Side-chain swaps in a minibinder against a cyanobacterial AbiTii domain-containing protein

The target was an AbiTii domain-containing protein from Cyanophyceae, represented by this sequence: MSVPEARITFSLDNILAALESRLELEEAINKLPLTQALEKCLAFAQANNSIELSEFIKQELYGYGSQTPSYRYLQLSYFDTGGQFINGLNQYSIYPVVTGVCKLELHLKNGLTLILPKQILTFLSQVSGQEVDTGHVSATLIKNLLETVRKETIHRVIAVAT

The starting design was a helical minibinder of 84 residues: GKTVLDVLKDMLEDIKNEDTPNAKEFKKELKKIIDDNPNDPDKAAELFFRLALVFFFHMDLTEKDKGLWDGMDKALKEKAAIVS

Predicted structure:
Amino acid sequence: MSVPEARITFSLDNILAALESRLELEEAINKLPLTQALEKCLAFAQANNSIELSEFIKQELYGYGSQTPSYRYLQLSYFDTGGQFINGLNQYSIYPVVTGVCKLELHLKNGLTLILPKQILTFLSQVSGQEVDTGHVSATLIKNLLETVRKETIHRVIAVAT
Amino acid sequence: GKTVLDVLKDMLEDIKNEDTPNAKEFKKELKKIIDDNPNDPDKAAELFFRLALVFFFHMDLTEKDKGLWDGMDKALKEKAAIVS
Repeated sequence: MSVPEARITFSLDNILAALESRLELEEAINKLPLTQALEKCLAFAQANNSIELSEFIKQELYGYGSQTPSYRYLQLSYFDTGGQFINGLNQYSIYPVVTGVCKLELHLKNGLTLILPKQILTFLSQVSGQEVDTGHVSATLIKNLLETVRKETIHRVIAVAT
Repeated sequence: GKTVLDVLKDMLEDIKNEDTPNAKEFKKELKKIIDDNPNDPDKAAELFFRLALVFFFHMDLTEKDKGLWDGMDKALKEKAAIVS
């Protein structure tokens, strides 16, 4: 049983249009600020009825409430009163950055790091027996996180497009 | 010295009358940490550390939440060493 020529032609045109849309989206993901790229990817996910991609993108844009991806667990840096780096706080060395890309890009644009509050440092000093004066997450680690989100988004968009 | 669980229980008591939306959610999660880890103070400490980070960096804490931070500070300022 053969497929009518009109249906074959229509199917090929749809395939070519989908490929062009995918290529345009991949280019946007690689060229735009990540917030803008994710907004375009959200529109793509919704147009393709991909609930899973839509939820991934919403959480990356606006923040995680629970079940934070492993790539969002970043190394914290702690320093004593003399400004010396403190080793041996392994149990407290990892921070699950739940903050959305929208806010993270704003922090980087303003040259800010995430500096830990005194209450957390007081708790940490008491449980560790070391005097922890300051702690933060570096801008370099946040930049690396954003690039990981970009790569993960490309993977997920390609999976939906194919 | 006090254990981590003793400190967390004291903290929950110190903030029991704090009724802001943030305080209600913090108390709920703190109670869960205590109840779920009755014999594992190291796990309770790790979970509390993460809870505190989430609330400090991701919840929009306001001046109405001052009692929450004051209760935290009170429980943490007792002179007993925390055993982990």

The site comprised a target helix bearing Gln119, Ile120, Phe123, Gln126 and Val127, the stretch from Leu114 to Pro117 before it, and a neighbouring surface around Tyr92, Tyr95 and Val98. The binder met it with largely hydrophobic side chains from its third and fourth helices. All structures and outcomes described here were computed, and none was measured.

The first variant changed binder arginine 50 to phenylalanine in the third helix, where the arginine grazed target Tyr73. The predicted verdict for binding was impairment, and the starting design remained the current lead. The variant could not be placed reliably on the target, so its contacts offered no explanation. A rigid ring may have been a poor substitute for a flexible, charged chain.

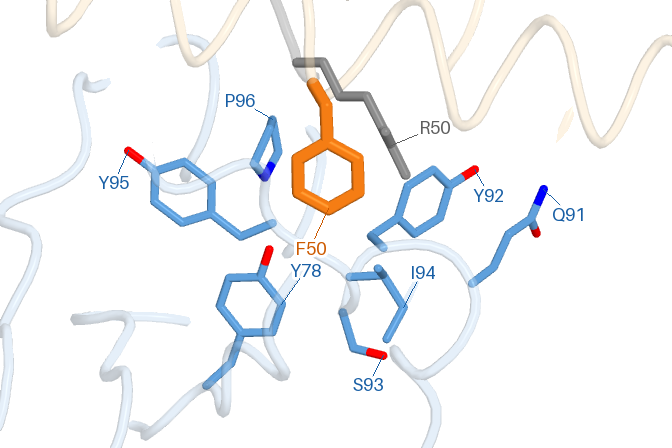
Binder arginine 50 (gray, old) to phenylalanine (orange, new), with target residues in blue, including Tyr92, Ile94 and Pro96. The close-ups each come from a single predicted structure, whose polar contacts are dashed; the text counts only contacts that most of the models share.

Binder phenylalanine 56 to methionine replaced a third-helix ring that rested on target Pro117 and Ile120. The swap was predicted to make the design bind far better, and it became the current lead. Methionine kept both partners and added target Gln119 as the binder shifted position. Binder Glu25, Glu29 and Arg50 gained hydrogen bonds to target Ser66, Gln67 and the Ile94 backbone, respectively, while some contacts with the target helix lapsed. The flexible side chain probably allowed a seating that engaged more of the site.

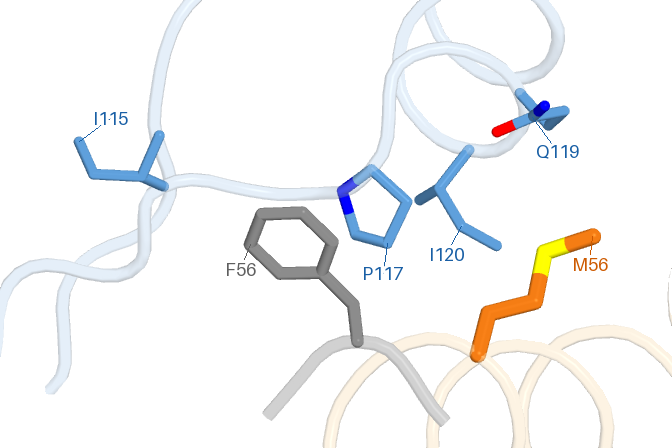
Binder phenylalanine 56 to methionine, beside target Pro117, Gln119 and Ile120.

The next variant combined binder glutamate 25 to aspartate, glutamate 29 to leucine and leucine 53 to isoleucine. The glutamates, on the second helix, had hydrogen-bonded to target Ser66 and Gln67, and the third-helix leucine had lain against target Tyr95 and Ile120. In silico, affinity fell steeply, and the swaps were dropped. No dependable arrangement of the complex emerged. Shortening one acid and removing the other may have cost their hydrogen bonds, but the effects were not separated.

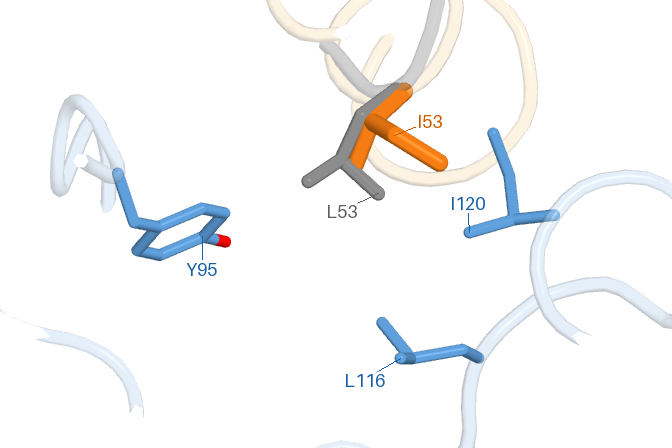
Binder leucine 53 to isoleucine, overlaid on the earlier pose, with target Tyr95, Leu116 and Ile120.

Binder alanine 45 to tyrosine, glutamate 46 to leucine and phenylalanine 55 to glutamine came together in the third helix. The alanine had brushed target Gln91 and Tyr92, the glutamate had touched Gln91, and the phenylalanine had met Ser66. The computed verdict was severe impairment, leaving the lead unchanged. The tyrosine reached target Phe123 and the leucine touched Gln91 and Tyr92, but the glutamine found no lasting partner. Binder Asp42 also lost a backbone hydrogen bond with target Gln91. These losses may have outweighed the added packing, though no single swap could be blamed.

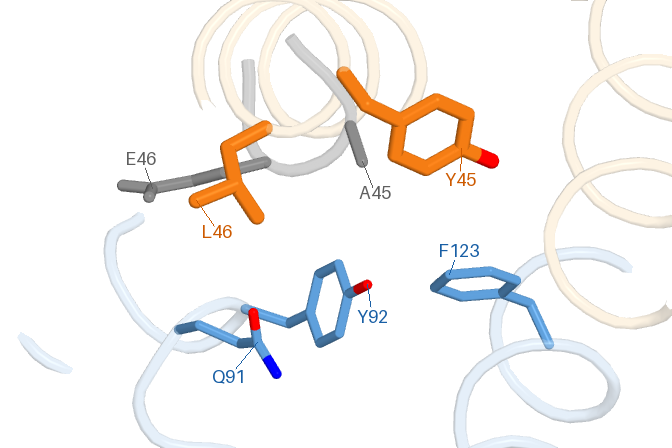
Binder glutamate 46 to leucine and alanine 45 to tyrosine, near target Gln91, Tyr92 and Phe123.

Binder phenylalanine 57 to threonine altered a third-helix residue lying across target Leu114, Ile115 and Pro117. The design was expected to bind better, and the swap was carried forward. Threonine retained target Pro117 and hydrogen-bonded to Tyr95, while binder Val54 settled against that same tyrosine. A small hydroxyl-bearing residue apparently suited the polar tip of the tyrosine better than a bulky ring did.

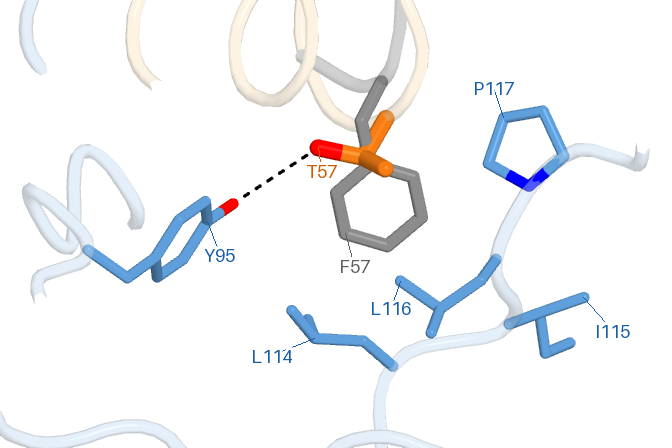
Binder phenylalanine 57 to threonine, with target Tyr95 and Leu114 through Pro117.

In the fourth helix, binder alanine 80 to tryptophan enlarged a residue that sat against target Phe123 and Gln126. Modelled affinity dropped sharply, so alanine stayed. Tryptophan touched both residues and even hydrogen-bonded to the glutamine, but binder Val83 lost contact with target Phe123. The indole may have been too large for the helices to lie comfortably together.

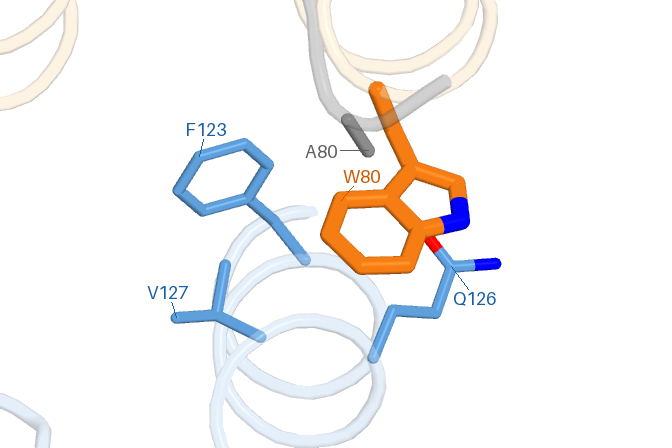
Binder alanine 80 to tryptophan, facing target Phe123, Gln126 and Val127.

One turn away, binder leucine 76 to alanine shortened a side chain that leaned on target Gln119 and Phe123. The prediction was a large impairment of binding, and leucine was retained. The variant had no well-defined position on the target. A methyl group was probably too short to supply the hydrophobic packing needed here.

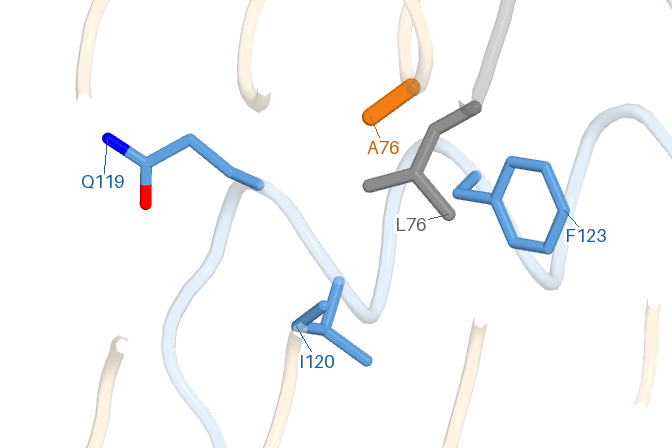
Binder leucine 76 to alanine, opposite target Gln119, Ile120 and Phe123.

Binder glutamate 29 to histidine exchanged the hydrogen-bond partner of target Gln67. The variant was predicted to bind about as well as the current lead and was not adopted. Histidine rested against target Gln67 and hydrogen-bonded to Ser66 instead, suggesting that one polar contact could stand in for another at this loop.

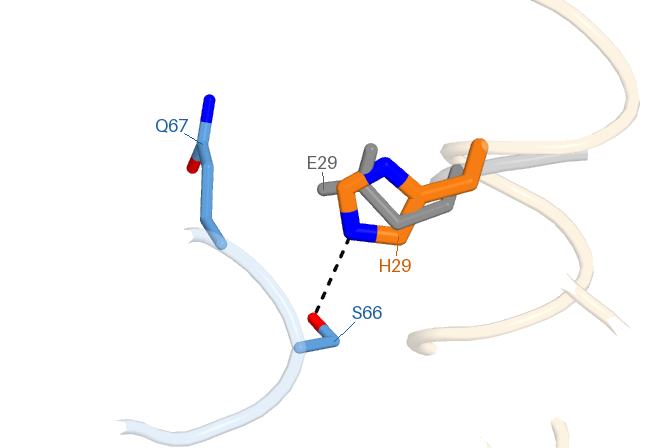
Binder glutamate 29 to histidine, beside target Ser66 and Gln67.

Binder alanine 80 to valine returned to the position facing target Phe123 and Gln126. The swap lowered computed affinity and was set aside. Valine kept both partners, but binder Val83 parted from target Phe123, and binder Val54 from target Tyr95. Even modest extra bulk seemed to disturb the fit in this setting.

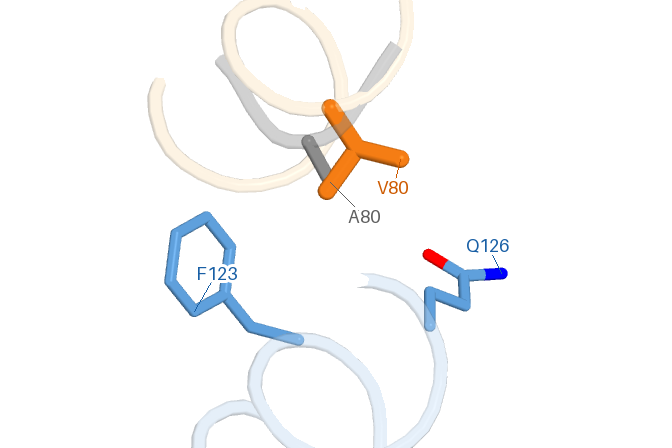
Binder alanine 80 to valine, with target Phe123 and Gln126.

Binder alanine 80 to tyrosine put a phenol in place of the same methyl group. The modelled verdict was heavy impairment, and the lead stood. Tyrosine only skimmed target Phe123 and Gln126, and although some contacts formed elsewhere, binder Arg50 lost its packing against target Tyr73 and Ile94. The ring was probably accommodated only by reseating the binder.

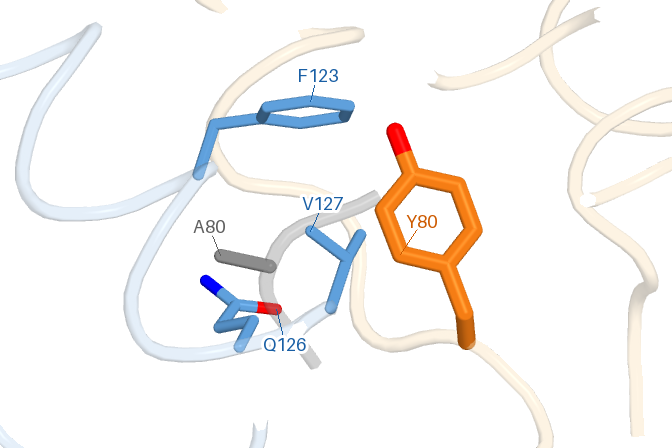
Binder alanine 80 to tyrosine, with the old binder overlaid on the new pose, near target Phe123, Gln126 and Val127.

Binder lysine 79 to valine changed the adjacent residue, which also touched target Phe123. This made the design bind better in the prediction, and it became the current lead. Valine kept that contact, while a few others disappeared, including the hydrogen bond from binder Glu29 to target Gln67. The contacts did not explain the gain, though a compact nonpolar group may have suited the edge of this hydrophobic patch.

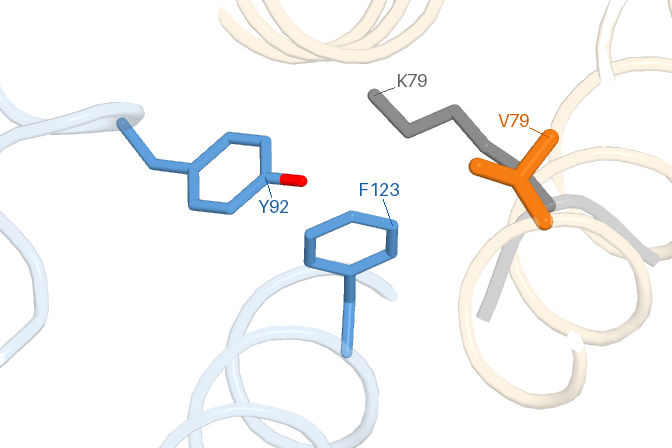
Binder lysine 79 to valine, near target Tyr92 and Phe123.

Binder alanine 81 to aspartate placed a charge where the fourth helix had only glanced off target Gln126. In silico, affinity was essentially unaltered, and the lead was kept. Aspartate hydrogen-bonded to the glutamine, but such a bond at the rim may have been worth little more than the bonds to water it replaced.

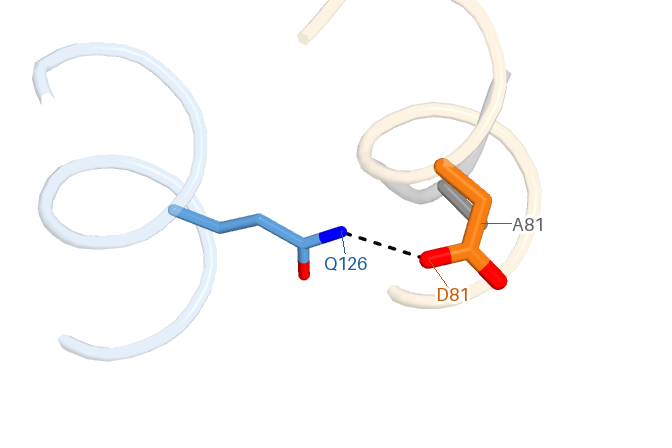
Binder alanine 81 to aspartate, beside target Gln126.

Binder leucine 53 to arginine replaced the side chain bridging target Tyr95 and Ile120. The verdict for predicted binding was severe impairment, and the swap was discarded. No trustworthy bound arrangement was found. The likely cause was the cost of fitting a long, charged group into hydrophobic surroundings.

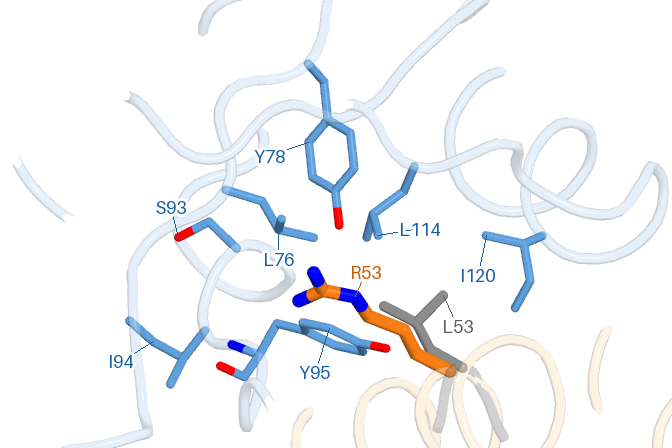
Binder leucine 53 to arginine, overlaid on the earlier pose, among target Tyr78, Tyr95, Leu114 and Ile120.

Another variant joined binder alanine 45 to tryptophan, histidine 58 to glutamine and alanine 81 to asparagine. The alanines had lightly touched target Tyr92 and Gln126, respectively, and the histidine, at the end of the third helix, had rested on target Val98. Together the swaps were predicted to make the design bind better, and all three entered the current lead. Tryptophan lay against target Tyr92 and Phe123 and hydrogen-bonded to the former. Glutamine formed hydrogen bonds with target Tyr95 and the backbone of Pro96 and Val98, and asparagine formed one with target Gln126. Both the aromatic packing and the amides, which can donate and accept hydrogen bonds, plausibly helped, but their shares were unknown.

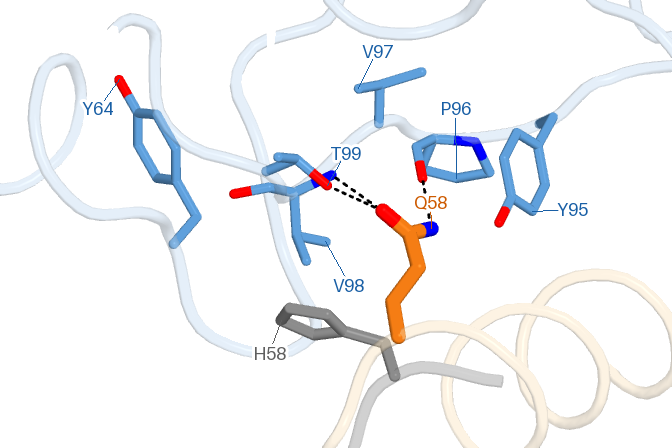
Binder histidine 58 to glutamine, with target Tyr95, Pro96 and Val98.

Binder tryptophan 69 to glutamine, leucine 76 to valine and alanine 80 to threonine then reworked the fourth helix. On the target, the tryptophan had touched Pro117 and Gln119, the leucine Gln119, Ile120 and Phe123, and the alanine Phe123 and Gln126. Computed affinity hardly moved, and the swaps were not kept. Glutamine made no stable contact, valine held target Gln119 and Ile120, and threonine stayed against both of the alanine's partners. New hydrogen bonds from the second helix may have offset the losses, or the smaller residue at binder position 76 may have eased the fit of threonine.

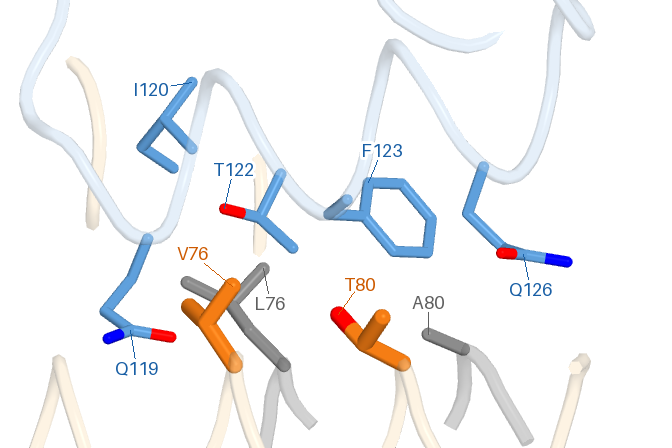
Binder leucine 76 to valine and alanine 80 to threonine, along target Gln119, Ile120, Phe123 and Gln126.

Binder phenylalanine 49 to methionine was combined with methionine 59 to phenylalanine and valine 83 to alanine. The third-helix phenylalanine had nestled among target Tyr92, Ile120, Phe123 and Leu124. The methionine, in a loop, had met target Gly65 and Ser66, and the fourth-helix valine had grazed Phe123 and Val127. The predicted verdict was impairment, so the lead stayed. Binder Met49 lacked the contact with target Ile120, binder Phe59 added target Val98, and binder Ala83 had no consistent partner. Binder Trp45 also lost its hydrogen bond. A loosened aromatic cluster was one possible cause, although no swap was tested alone.

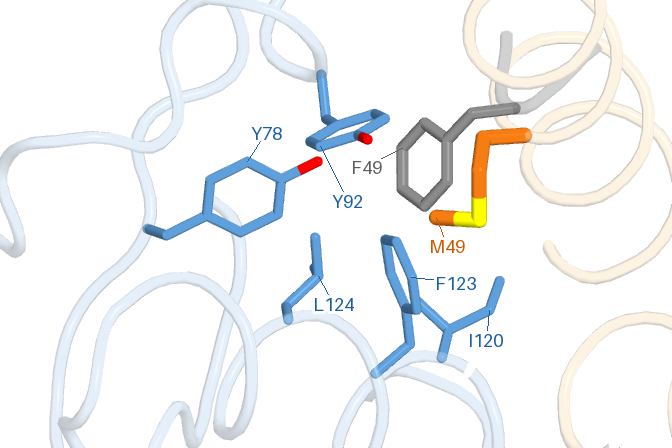
Binder phenylalanine 49 to methionine, among target Tyr92, Ile120, Phe123 and Leu124.

Binder leucine 53 to isoleucine was then tried by itself, at the contact with target Tyr95 and Ile120. The design was expected to bind much as before, and leucine was kept. Isoleucine preserved both contacts, as seemed reasonable for an equally sized hydrophobic residue. The earlier steep loss involving this swap therefore probably arose from the accompanying glutamate swaps or from the combination, although the lead had changed in between.

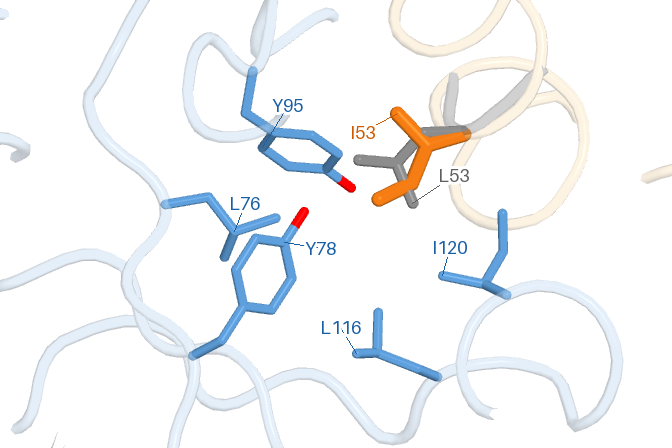
Binder leucine 53 to isoleucine, with target Tyr78, Tyr95, Leu116 and Ile120.

The best design overall carried tryptophan 45, methionine 56, threonine 57, glutamine 58, valine 79 and asparagine 81, and was predicted to bind far better than the start. Its sequence was: GKTVLDVLKDMLEDIKNEDTPNAKEFKKELKKIIDDNPNDPDKAWELFFRLALVFMTQMDLTEKDKGLWDGMDKALKEVANIVS

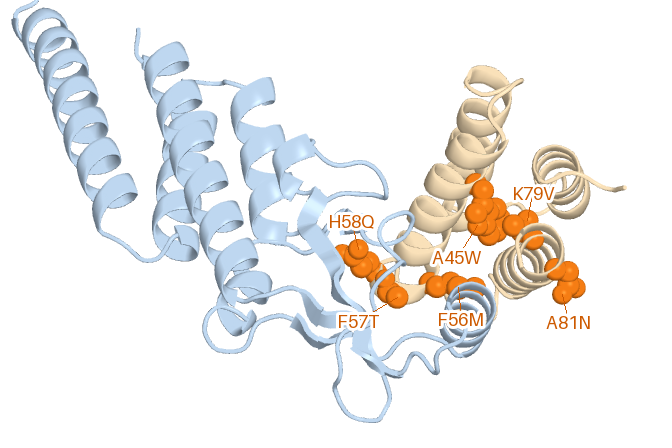
The final complex, with the target pale blue, the binder pale orange and side chains that differ from the start as orange spheres.

The predictions favored a hydrophobic centre, with binder Phe49, leucine or isoleucine at 53, flexible Met56 and Leu76 covering the target surface around Ile120 and Phe123. Beside it they favored a small hydrogen-bonding residue at binder position 57, facing target Tyr95, and valine over lysine at 79. Binder Trp45 against target Tyr92, binder Gln58 against the target backbone at Pro96 and Val98, and binder Asn81 against target Gln126 were supported only as a group. Polar residues at binder positions 25 and 29 appeared to suit the target loop at Ser66 and Gln67.

On the binder, the predictions argued against arginine at 53, phenylalanine in place of Arg50, a return to phenylalanine at 56 or 57, and trimming position 76 to alanine. They favored keeping alanine at 80, where valine lowered modelled affinity, aromatic rings lowered it greatly, and threonine was tolerated in a variant that also shrank two other residues of the same helix.